# Tuning a helical minibinder against a bacterial MIP18 family-like protein

The starting design is an 80-residue minibinder that lays its first and third helices against its target, a bacterial MIP18 family-like domain-containing protein. All structures and outcomes described here are model predictions, and none has been tested by experiment.

Target sequence: MEEKPGSNRPIWLSETTHPELSTELKTKLSEIVDPEIGFNIIQLGLVRNVTLDDERAIIKMILTTPFCPYGPSMLEETRVKAEEALGRPTSIDFGVDPWDFSMVEEGLMDDWGLY

Starting design: SPALILRYQKQILKNARVFVRNGRRIVRRFPNLRGDLREVRRLRREIIRAFNAGDAASVFELDRRIKRKFFAARRKAKAQ

Predicted structure:
């Protein structure tokens, strides 16, 4: 079960409260690629939740490995692009949940012919 | 925290098993990538050894290497 792609895809609270902004945010954050894996942070399921109101946004994000040297720059790039897309101050809440294949986009794994 | 570090290592072990399993599927389709699968399998054995030795730093470094190798092999497969 832990290895079935798509079975633990993130569903953001903001998709309920701000559906159009959430779509725009997904498009913008899809530009951020994990340089070691070659897939974007949305495909990998790294953005675990987004909450926002009129004043600010909070993005819960994880990494595929806990001590990735590219981690700080990916987190900051995410914050900046999200701020641009959402038009409000944005902070990153770095999550401690370990990454696994259940978080990966289901169509992505089908494209691999691996599942 | 030590509990969190252990939790990460256990998930890395699970992910390594998935990389090997999926690597076998890639090699069935693209046999020229058998060398890449051998390296993925070797890296998984090293992860297991490092974990059993209590060497968390090596587990985390080897995790980066196995992911890089697996996804590079996946890109080679897709380019064919």
């Amino acid at each position: 079960m832990e290895e079935k792609p798509g079975s633990n895809r993130p569903i953001w609270l903001s998709e309920t409260t701000h559906p159009e902004l959430s779509t725009e945010l997904k498009t913008k954050l899809s530009e951020i690629v994990d340089p070691e894996i070659g897939f974007n942070i949305i495909q990998l399921g790294l953005v675990r939740n987004v909450t926002l109101d009129d004043e600010r946004a909070i993005i819960k994000m994880i990494l595929t490995t806990p001590f990735c040297p590219y981690g700080p720059s990916m987190l900051e790039e995410t914050r900046v692009k999200a701020e641009e897309a959402l038009g409000r101050p944005t902070s990153i809440d770095f999550g401690v949940d370990p990454w696994d294949f259940s978080m990966v986009e289901e169509g992505l794994m089908d494209d691999w012919g691996l599942y | 925290s030590p509990a969190l570090i252990l939790r990460y290592q256990k998930q890395i072990l699970k992910n390594a098993r998935v990389f090997v399993r999926n690597g076998r599927r890639i090699v069935r389709r693209f046999p020229n990538l058998r060398g890449d699968l051998r390296e993925v399998r070797r890296l998984r054995r090293e992860i297991i050894r490092a974990f059993n030795a209590g060497d968390a730093a090596s587990v985390f470094e080897l995790d980066r290497r196995i992911k890089r190798k697996f996804f590079a092999a996946r890109r080679k497969a897709k380019a064919q």

Binder helix 1 follows the target loop from Val96 to Phe101, with arginines reaching the target's Asp97 and Glu3. Helix 3 covers the target loops at Glu36 to Phe39 and Thr64 to Pro69, and its far end pairs with target Asp111. The site thus mixes acidic groups, exposed backbone and hydrophobic side chains. Each trial applies its swaps to the running best, initially the starting design.

## The two contact helices

Arg64Lys + Lys67Asn is predicted to render the binder far less potent at binding the target than the running best. On helix 3, binder Arg64 forms a salt bridge with target Glu36 and rests against Thr65 and Pro69, while binder Lys67 hydrogen-bonds to the side chain and backbone of target Thr64. The variant cannot be placed reliably on the target. Shorter side chains may fail to reach these partners, but the two effects cannot be separated.

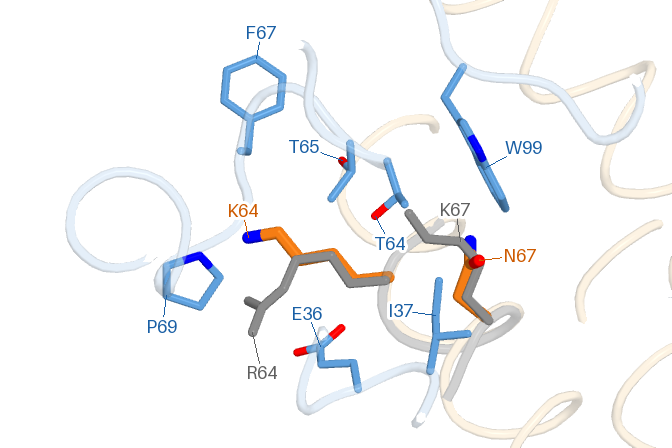
Arg64Lys + Lys67Asn, with old side chains in gray, new ones in orange, and target residues including Glu36, Thr64 and Thr65 in blue. These views use one predicted model apiece and draw its polar contacts as dashes; the description keeps to bonds found in a majority of the models.

For Asn15Val + Arg17His, the predicted result is a setback. On helix 1, binder Asn15 hydrogen-bonds to the backbone of target Trp99, which valine's nonpolar side chain only grazes. Binder His17 offers no lasting contact in place of the arginine's salt bridge to target Glu3. Despite some gains elsewhere, the loss of polar links plausibly explains the decline.

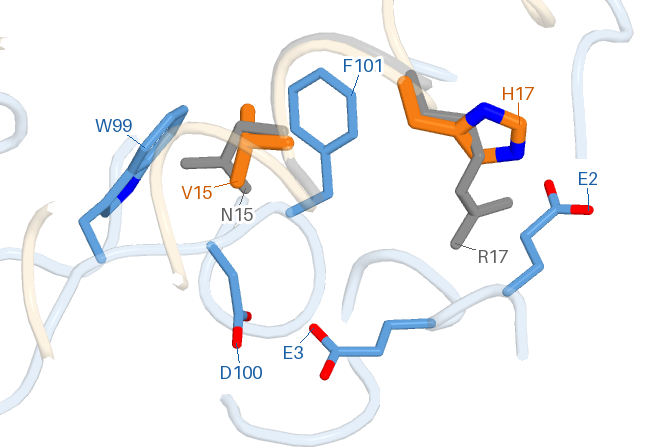
Asn15Val + Arg17His beside target Glu2, Glu3, Trp99 and Phe101.

Introduced into the binder, Ile5Glu + Val18Ala leaves predicted affinity about the same. Binder Glu5 gives up the isoleucine's contact with target Phe67, and the smaller Ala18 keeps target Phe101 but leaves Glu3. Helix 3 gains some packing while losing a salt bridge, so the changes may offset one another.

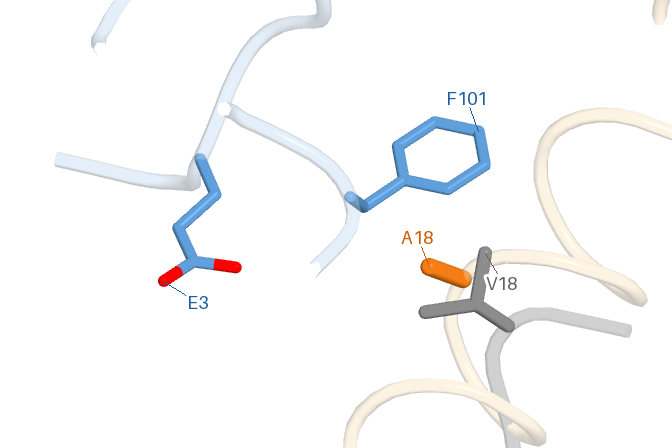
Val18Ala beside target Glu3 and Phe101.

Per the model, binding moves downward after Arg7Tyr + Arg25Leu + Ile26Val. Binder Tyr7 still lies against target Pro98 but lacks the charge to pair with Asp97. Further along helix 1, Leu25 loses the arginine's contacts with target Leu114 and Tyr115, while position 26 shifts from brushing target Leu114 to resting on Trp112. The new packing apparently does not make up for the two arginines.

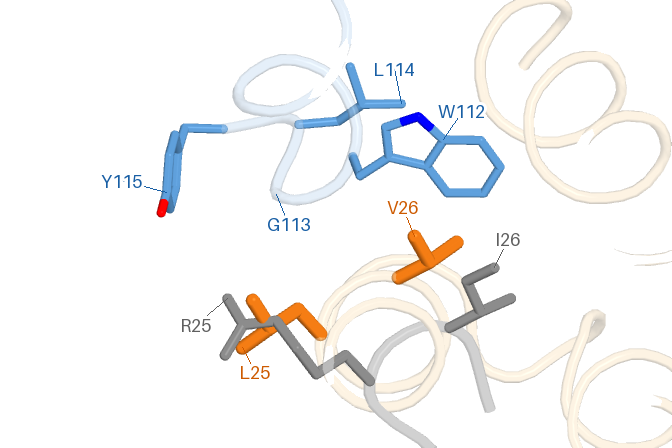
Arg25Leu + Ile26Val beside target Trp112, Leu114 and Tyr115.

Arg7Leu + Tyr8His + Arg41Gln is expected to leave the binder about as potent as the running best. Binder Leu7 keeps target Pro98 and loses the Asp97 salt bridge. Binder His8 no longer packs against target Val96, but retains the tyrosine's hydrogen bond to that residue's backbone and its contacts with Pro66 and Pro98. Position 41, on helix 2, makes no lasting contact in either form.

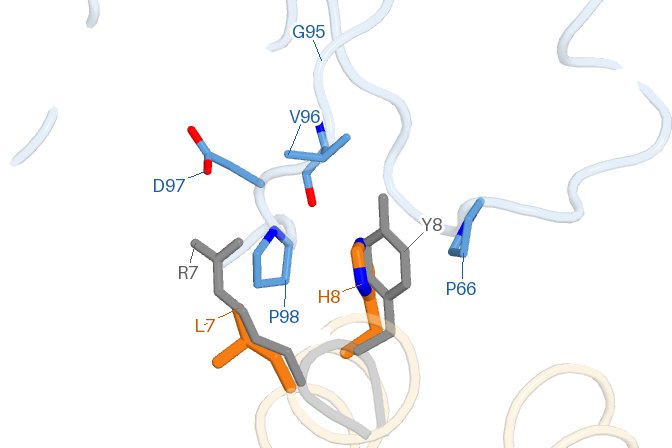
Arg7Leu + Tyr8His beside target Pro66, Val96, Asp97 and Pro98.

The computed verdict on Asn15Ile + Arg64His is a large setback. Isoleucine cannot supply the side-chain hydrogen bond to the backbone of target Trp99, and histidine, short and mostly uncharged, is a poor partner for target Glu36. No dependable bound arrangement emerges, so this explanation rests on the old contacts alone.

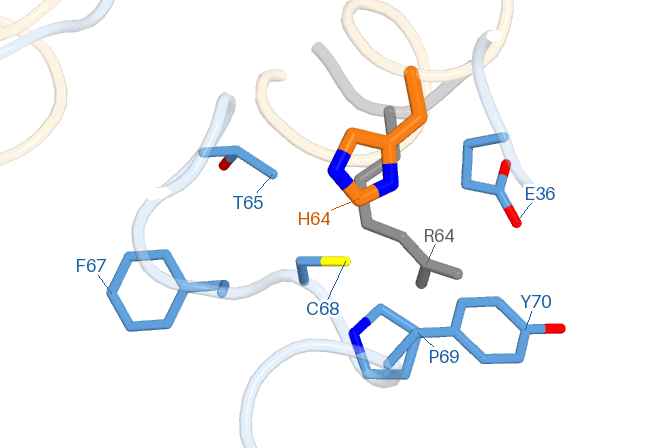
Arg64His beside target Glu36, Thr65 and Pro69.

With Tyr8His + Val18Ala, predicted affinity is greatly improved, and this design becomes the running best. Binder His8 keeps target Pro66, Pro98 and the hydrogen bond to the Val96 backbone, while binder Ala18 keeps target Phe101 and releases Glu3. Between them, binder Gln11 gains a hydrogen bond and Lys14 a salt bridge to target Asp100, and binder Asn15 settles against target Trp99. Smaller side chains may let helix 1 seat more closely. Each swap has already appeared in a neutral combination, so neither can take sole credit.

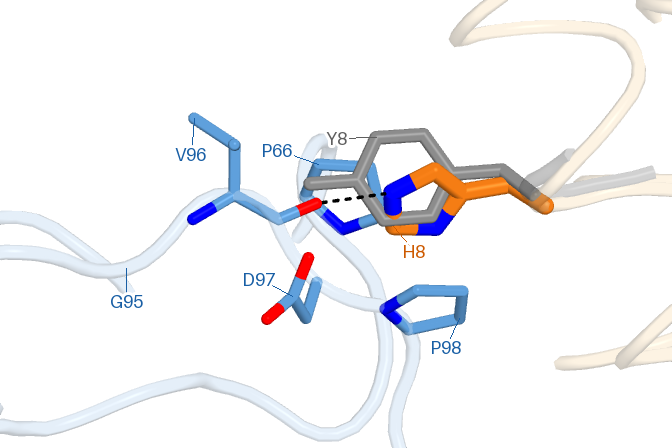
Tyr8His beside target Pro66, Val96 and Pro98.

## Helix 3 and the surface around target Phe39 and Trp112

Modelled binding moves sharply downward after Lys67Leu + Lys78Arg. Binder Leu67 still touches target Trp99 but cannot form the lysine's hydrogen bonds to Thr64. Binder Arg78 fails to keep the salt bridge to target Asp111, and the newly gained helix 1 contacts disappear. Losing the hold on target Thr64 may unsettle both helices.

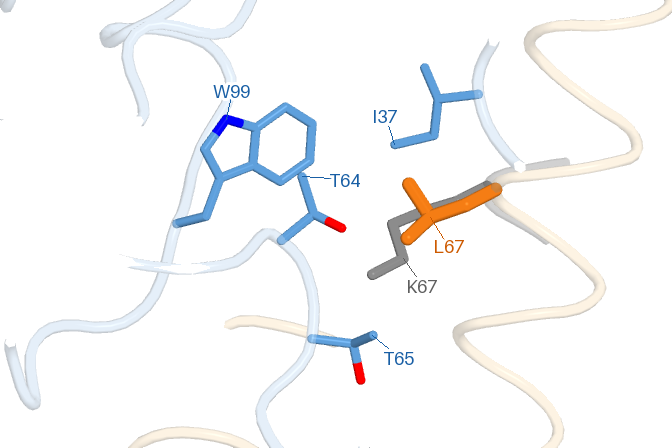
Lys67Leu beside target Ile37, Thr64, Thr65 and Trp99.

Val27Ala + Lys78Arg is predicted to leave the binder about equally potent. Position 27 on helix 1 has no persistent target contact before or after. Binder Arg78 gives up the bridge to target Asp111 and only skims Phe39 and Gln43. Tolerance of this change points to Lys67Leu as the likelier cause of the preceding decline.

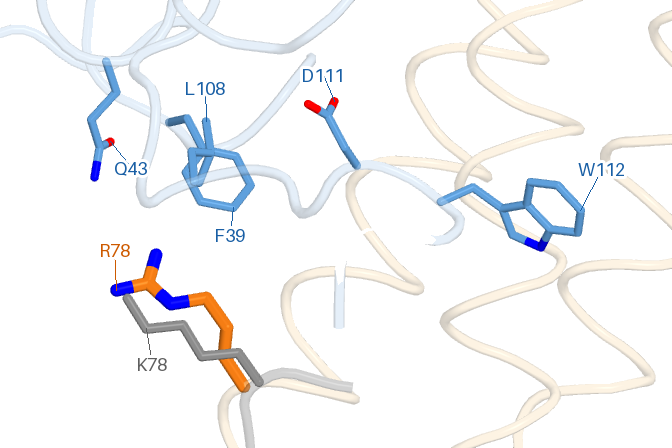
Lys78Arg beside target Phe39, Gln43 and Asp111.

Asn22Glu + Lys78Arg amounts to a neutral change in the prediction. On helix 1, Glu22 reproduces the asparagine's contact with target Phe101 and its hydrogen bond to Tyr115. Here binder Arg78 does preserve the salt bridge to target Asp111, so both new residues seem to do the work of the old ones.

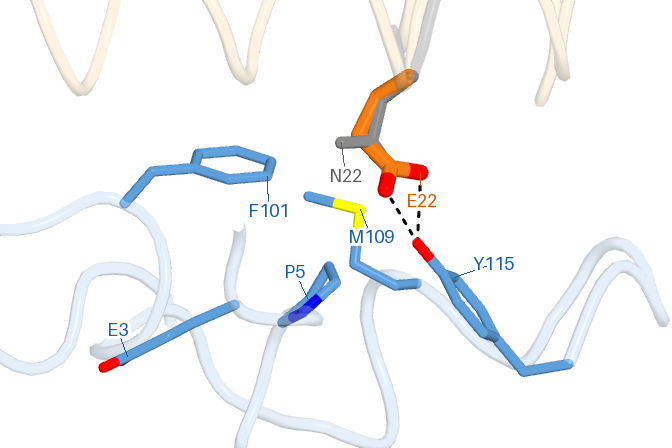
Asn22Glu beside target Phe101, Met109 and Tyr115.

Introduced into the binder, Phe19Leu + Arg74Lys + Arg75Lys compromises predicted affinity. On helix 1, Leu19 retains target Phe101 but loses Trp99. Binder Lys74 keeps target Met109 and Trp112 while losing Phe39 and Leu108. Binder Lys75 loses the arginine's hydrogen bond to the backbone of target Ile37 and its contact with Phe39. The links to target Asp100 also go. Each swap is chemically conservative, yet each thins the interface and could contribute.

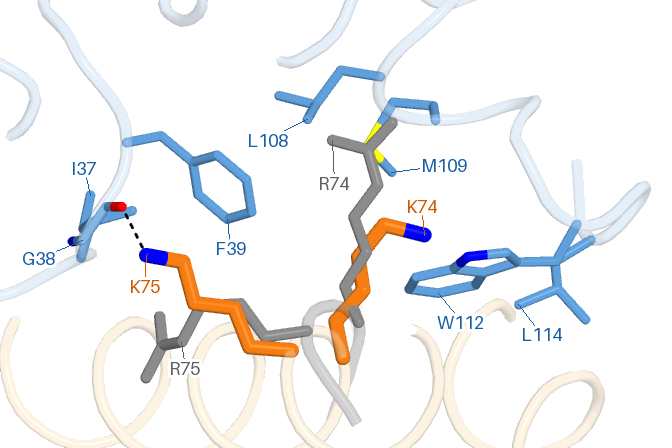
Arg74Lys + Arg75Lys beside target Ile37, Phe39, Leu108, Met109 and Trp112.

Per the model, binding falls steeply after Arg64Ile + Arg75Glu. Binder Ile64 hardly reaches target Glu36 and cannot form a salt bridge with it. Binder Glu75 stays against target Phe39 but loses the hydrogen bond to the Ile37 backbone. Removing two positive charges and adding a negative one probably suits this acidic surface poorly.

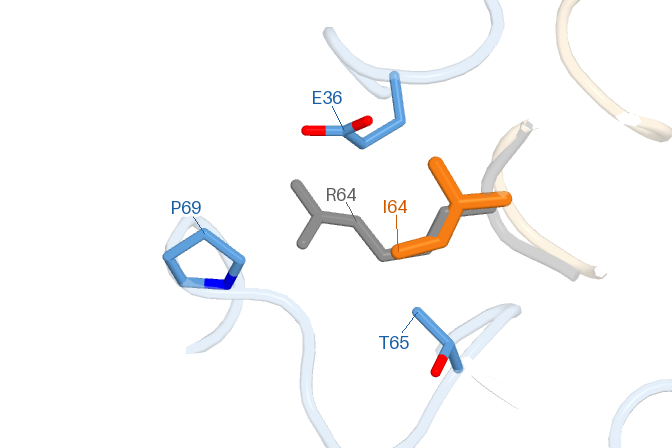
Arg64Ile beside target Glu36, Thr65 and Pro69.

Phe71Ile + Arg74Thr is expected to render the binder far less potent. Binder Phe71 spans a hydrophobic patch of target Ile37, Phe39, Leu44 and Trp99; isoleucine loses the latter two and picks up Trp112. Binder Thr74 retains only target Trp112 from the arginine's partners, and helix 1 loses polar contacts. The broad aromatic ring may fill this patch better, although its effect is not isolated.

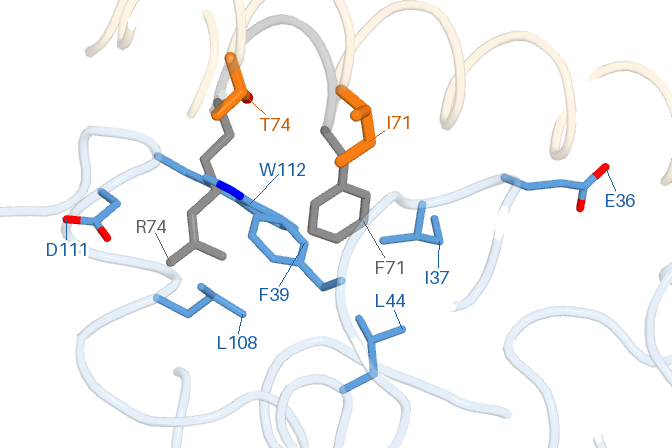
Phe71Ile + Arg74Thr beside target Ile37, Phe39, Leu44 and Trp112.

For Asn22Glu + Arg74Val + Lys78Arg, the predicted result is an improvement, and all three swaps join the running best. Binder Val74 keeps target Phe39 and Met109 but releases Leu108 and Trp112. Binder Arg78 leaves target Asp111 to lie against Phe39, Leu108 and Trp112, hydrogen-bonding to the backbone of Gly107 and Leu108. Binder Glu22 adds target Met109 and hydrogen-bonds to Trp112 instead of Tyr115.

Since Asn22Glu + Lys78Arg alone is neutral, Arg74Val makes the difference in this background. The compact valine may free room for binder Arg78 to take over the target loop.

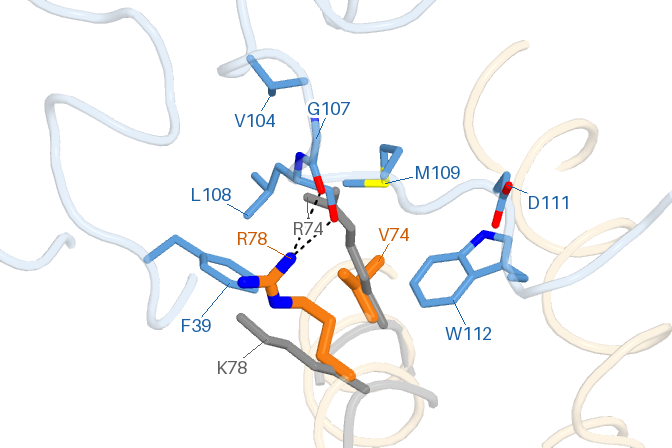
Arg74Val + Lys78Arg beside target Phe39, Gly107, Leu108, Met109 and Trp112.

## Contacts along the rim of the interface

With His8Gln + Ala73Ile + Arg78Lys, predicted affinity is conserved. Binder Gln8 maintains the contacts with target Pro66 and Pro98 and the hydrogen bond to the Val96 backbone, suggesting that a ring is unnecessary. Position 73 on helix 3 stays off the target. Binder Lys78 keeps the arginine's packing and its bond to target Leu108, though not the one to Gly107, so either long basic residue seems to serve.

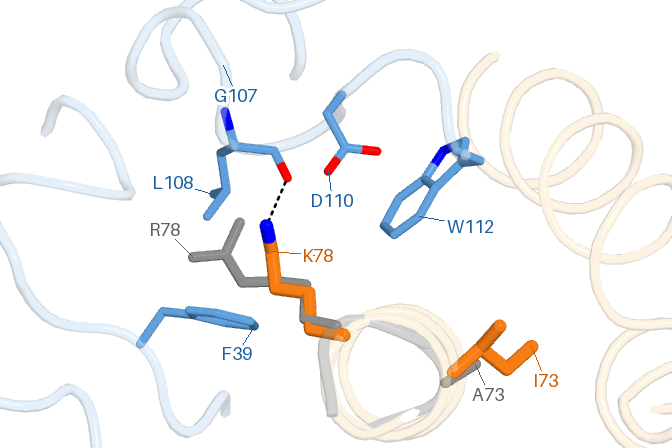
Ala73Ile + Arg78Lys with target Phe39, Gly107, Leu108 and Trp112.

Modelled binding moves neither up nor down after Arg29Lys + Arg75Lys. On helix 1, Lys29 rests on target Trp112 as the arginine does. Binder Lys75 keeps target Gly38 and Phe39, and its backbone hydrogen bond shifts from Ile37 to Gly38. Lysine thus appears adequate here, in a setting where it still finds a backbone partner.

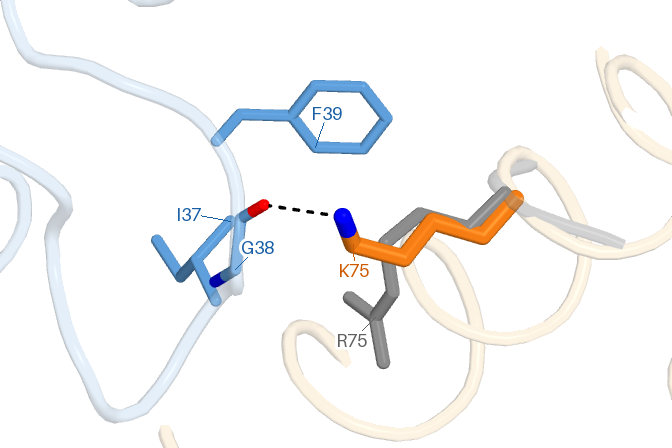
Arg75Lys beside target Ile37, Gly38 and Phe39.

Phe30Val + Phe60Ile is predicted to leave potency about level with the running best. Binder Val30, in the loop after helix 1, loses contact with target Trp112. On helix 3, Ile60 keeps target Phe67 but not Pro66. Binder Glu22 also loses its hydrogen bond to target Trp112, so these contacts appear dispensable.

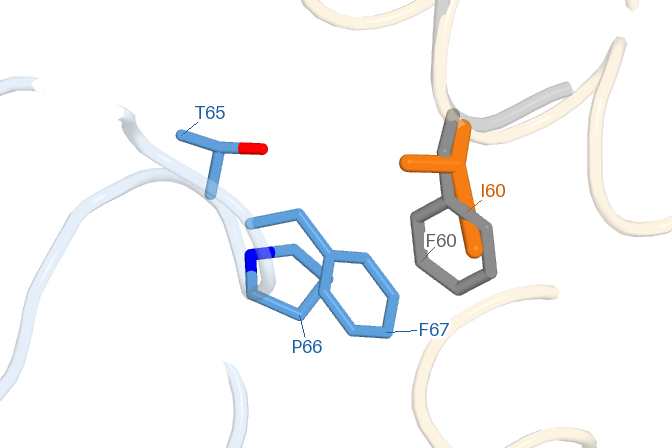
Phe60Ile beside target Thr65, Pro66 and Phe67.

The computed verdict on Gln11Tyr + Ala18Met + Phe60Gly is a neutral change. Binder Tyr11 lies against target Pro98 and Asp100 but loses Trp99 and the hydrogen bond to Asp100. Binder Met18 reaches target Glu3 as well as Phe101, while binder Gly60 has no side chain to offer target Pro66 and Phe67. The contacts do not explain why these losses cost so little.

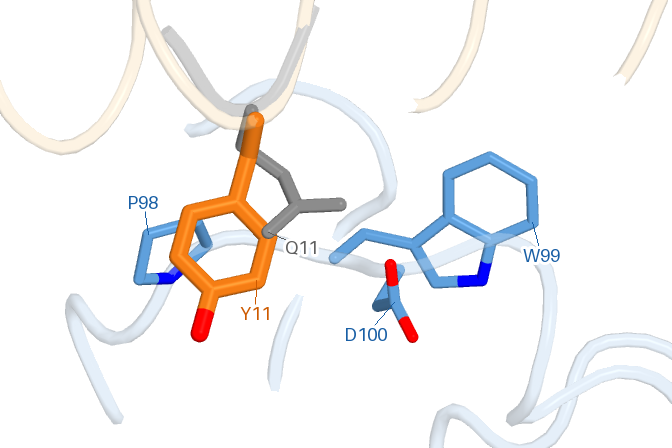
Gln11Tyr beside target Pro98, Trp99 and Asp100.

## The whole interface

The best design overall carries Tyr8His + Val18Ala + Asn22Glu + Arg74Val + Lys78Arg. It is predicted to bind far better than the starting design, and its interface is modelled with confidence.

Final design: SPALILRHQKQILKNARAFVREGRRIVRRFPNLRGDLREVRRLRREIIRAFNAGDAASVFELDRRIKRKFFAAVRKARAQ

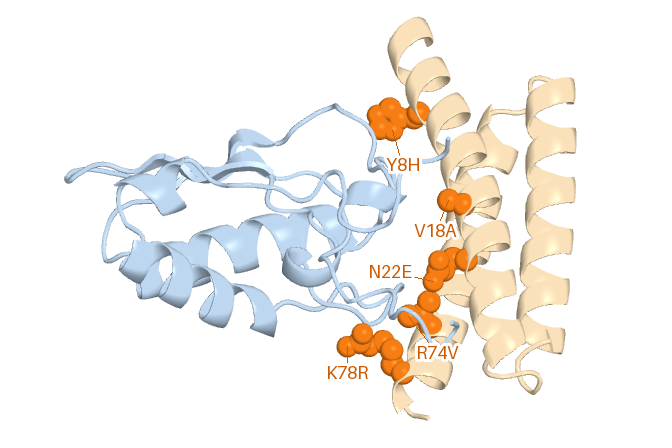
The final complex, with the target in pale blue, the binder in pale orange and side chains that differ from the start as orange spheres.

On binder helix 3, the predictions favor arginine at 64 facing target Glu36, lysine at 67 donating hydrogen bonds to target Thr64, and phenylalanine at 71 covering the hydrophobic patch around target Ile37 and Phe39. Every trial that alters one of these fares far worse, although always with another swap present. Near the helix end, they favor compact valine at 74 together with long basic residues at 75 and 78 that reach the target backbone.

On binder helix 1, the predictions favor a hydrogen-bond donor such as histidine or glutamine at 8, and asparagine at 15 against the backbone of target Trp99. Alanine at 18 does well alongside binder His8, though methionine is tolerated in one combination. Binder positions 5, 30 and 60 appear permissive despite touching the target.

The predictions argue against replacing binder Asn15 or Lys67 with nonpolar residues, stripping positive charge from the face opposite target Glu36, and trimming the aromatic side chains at binder positions 19 and 71. Overall, they favor a binder that combines hydrophobic cover with polar side chains able to reach the target's acidic groups and exposed loop backbone.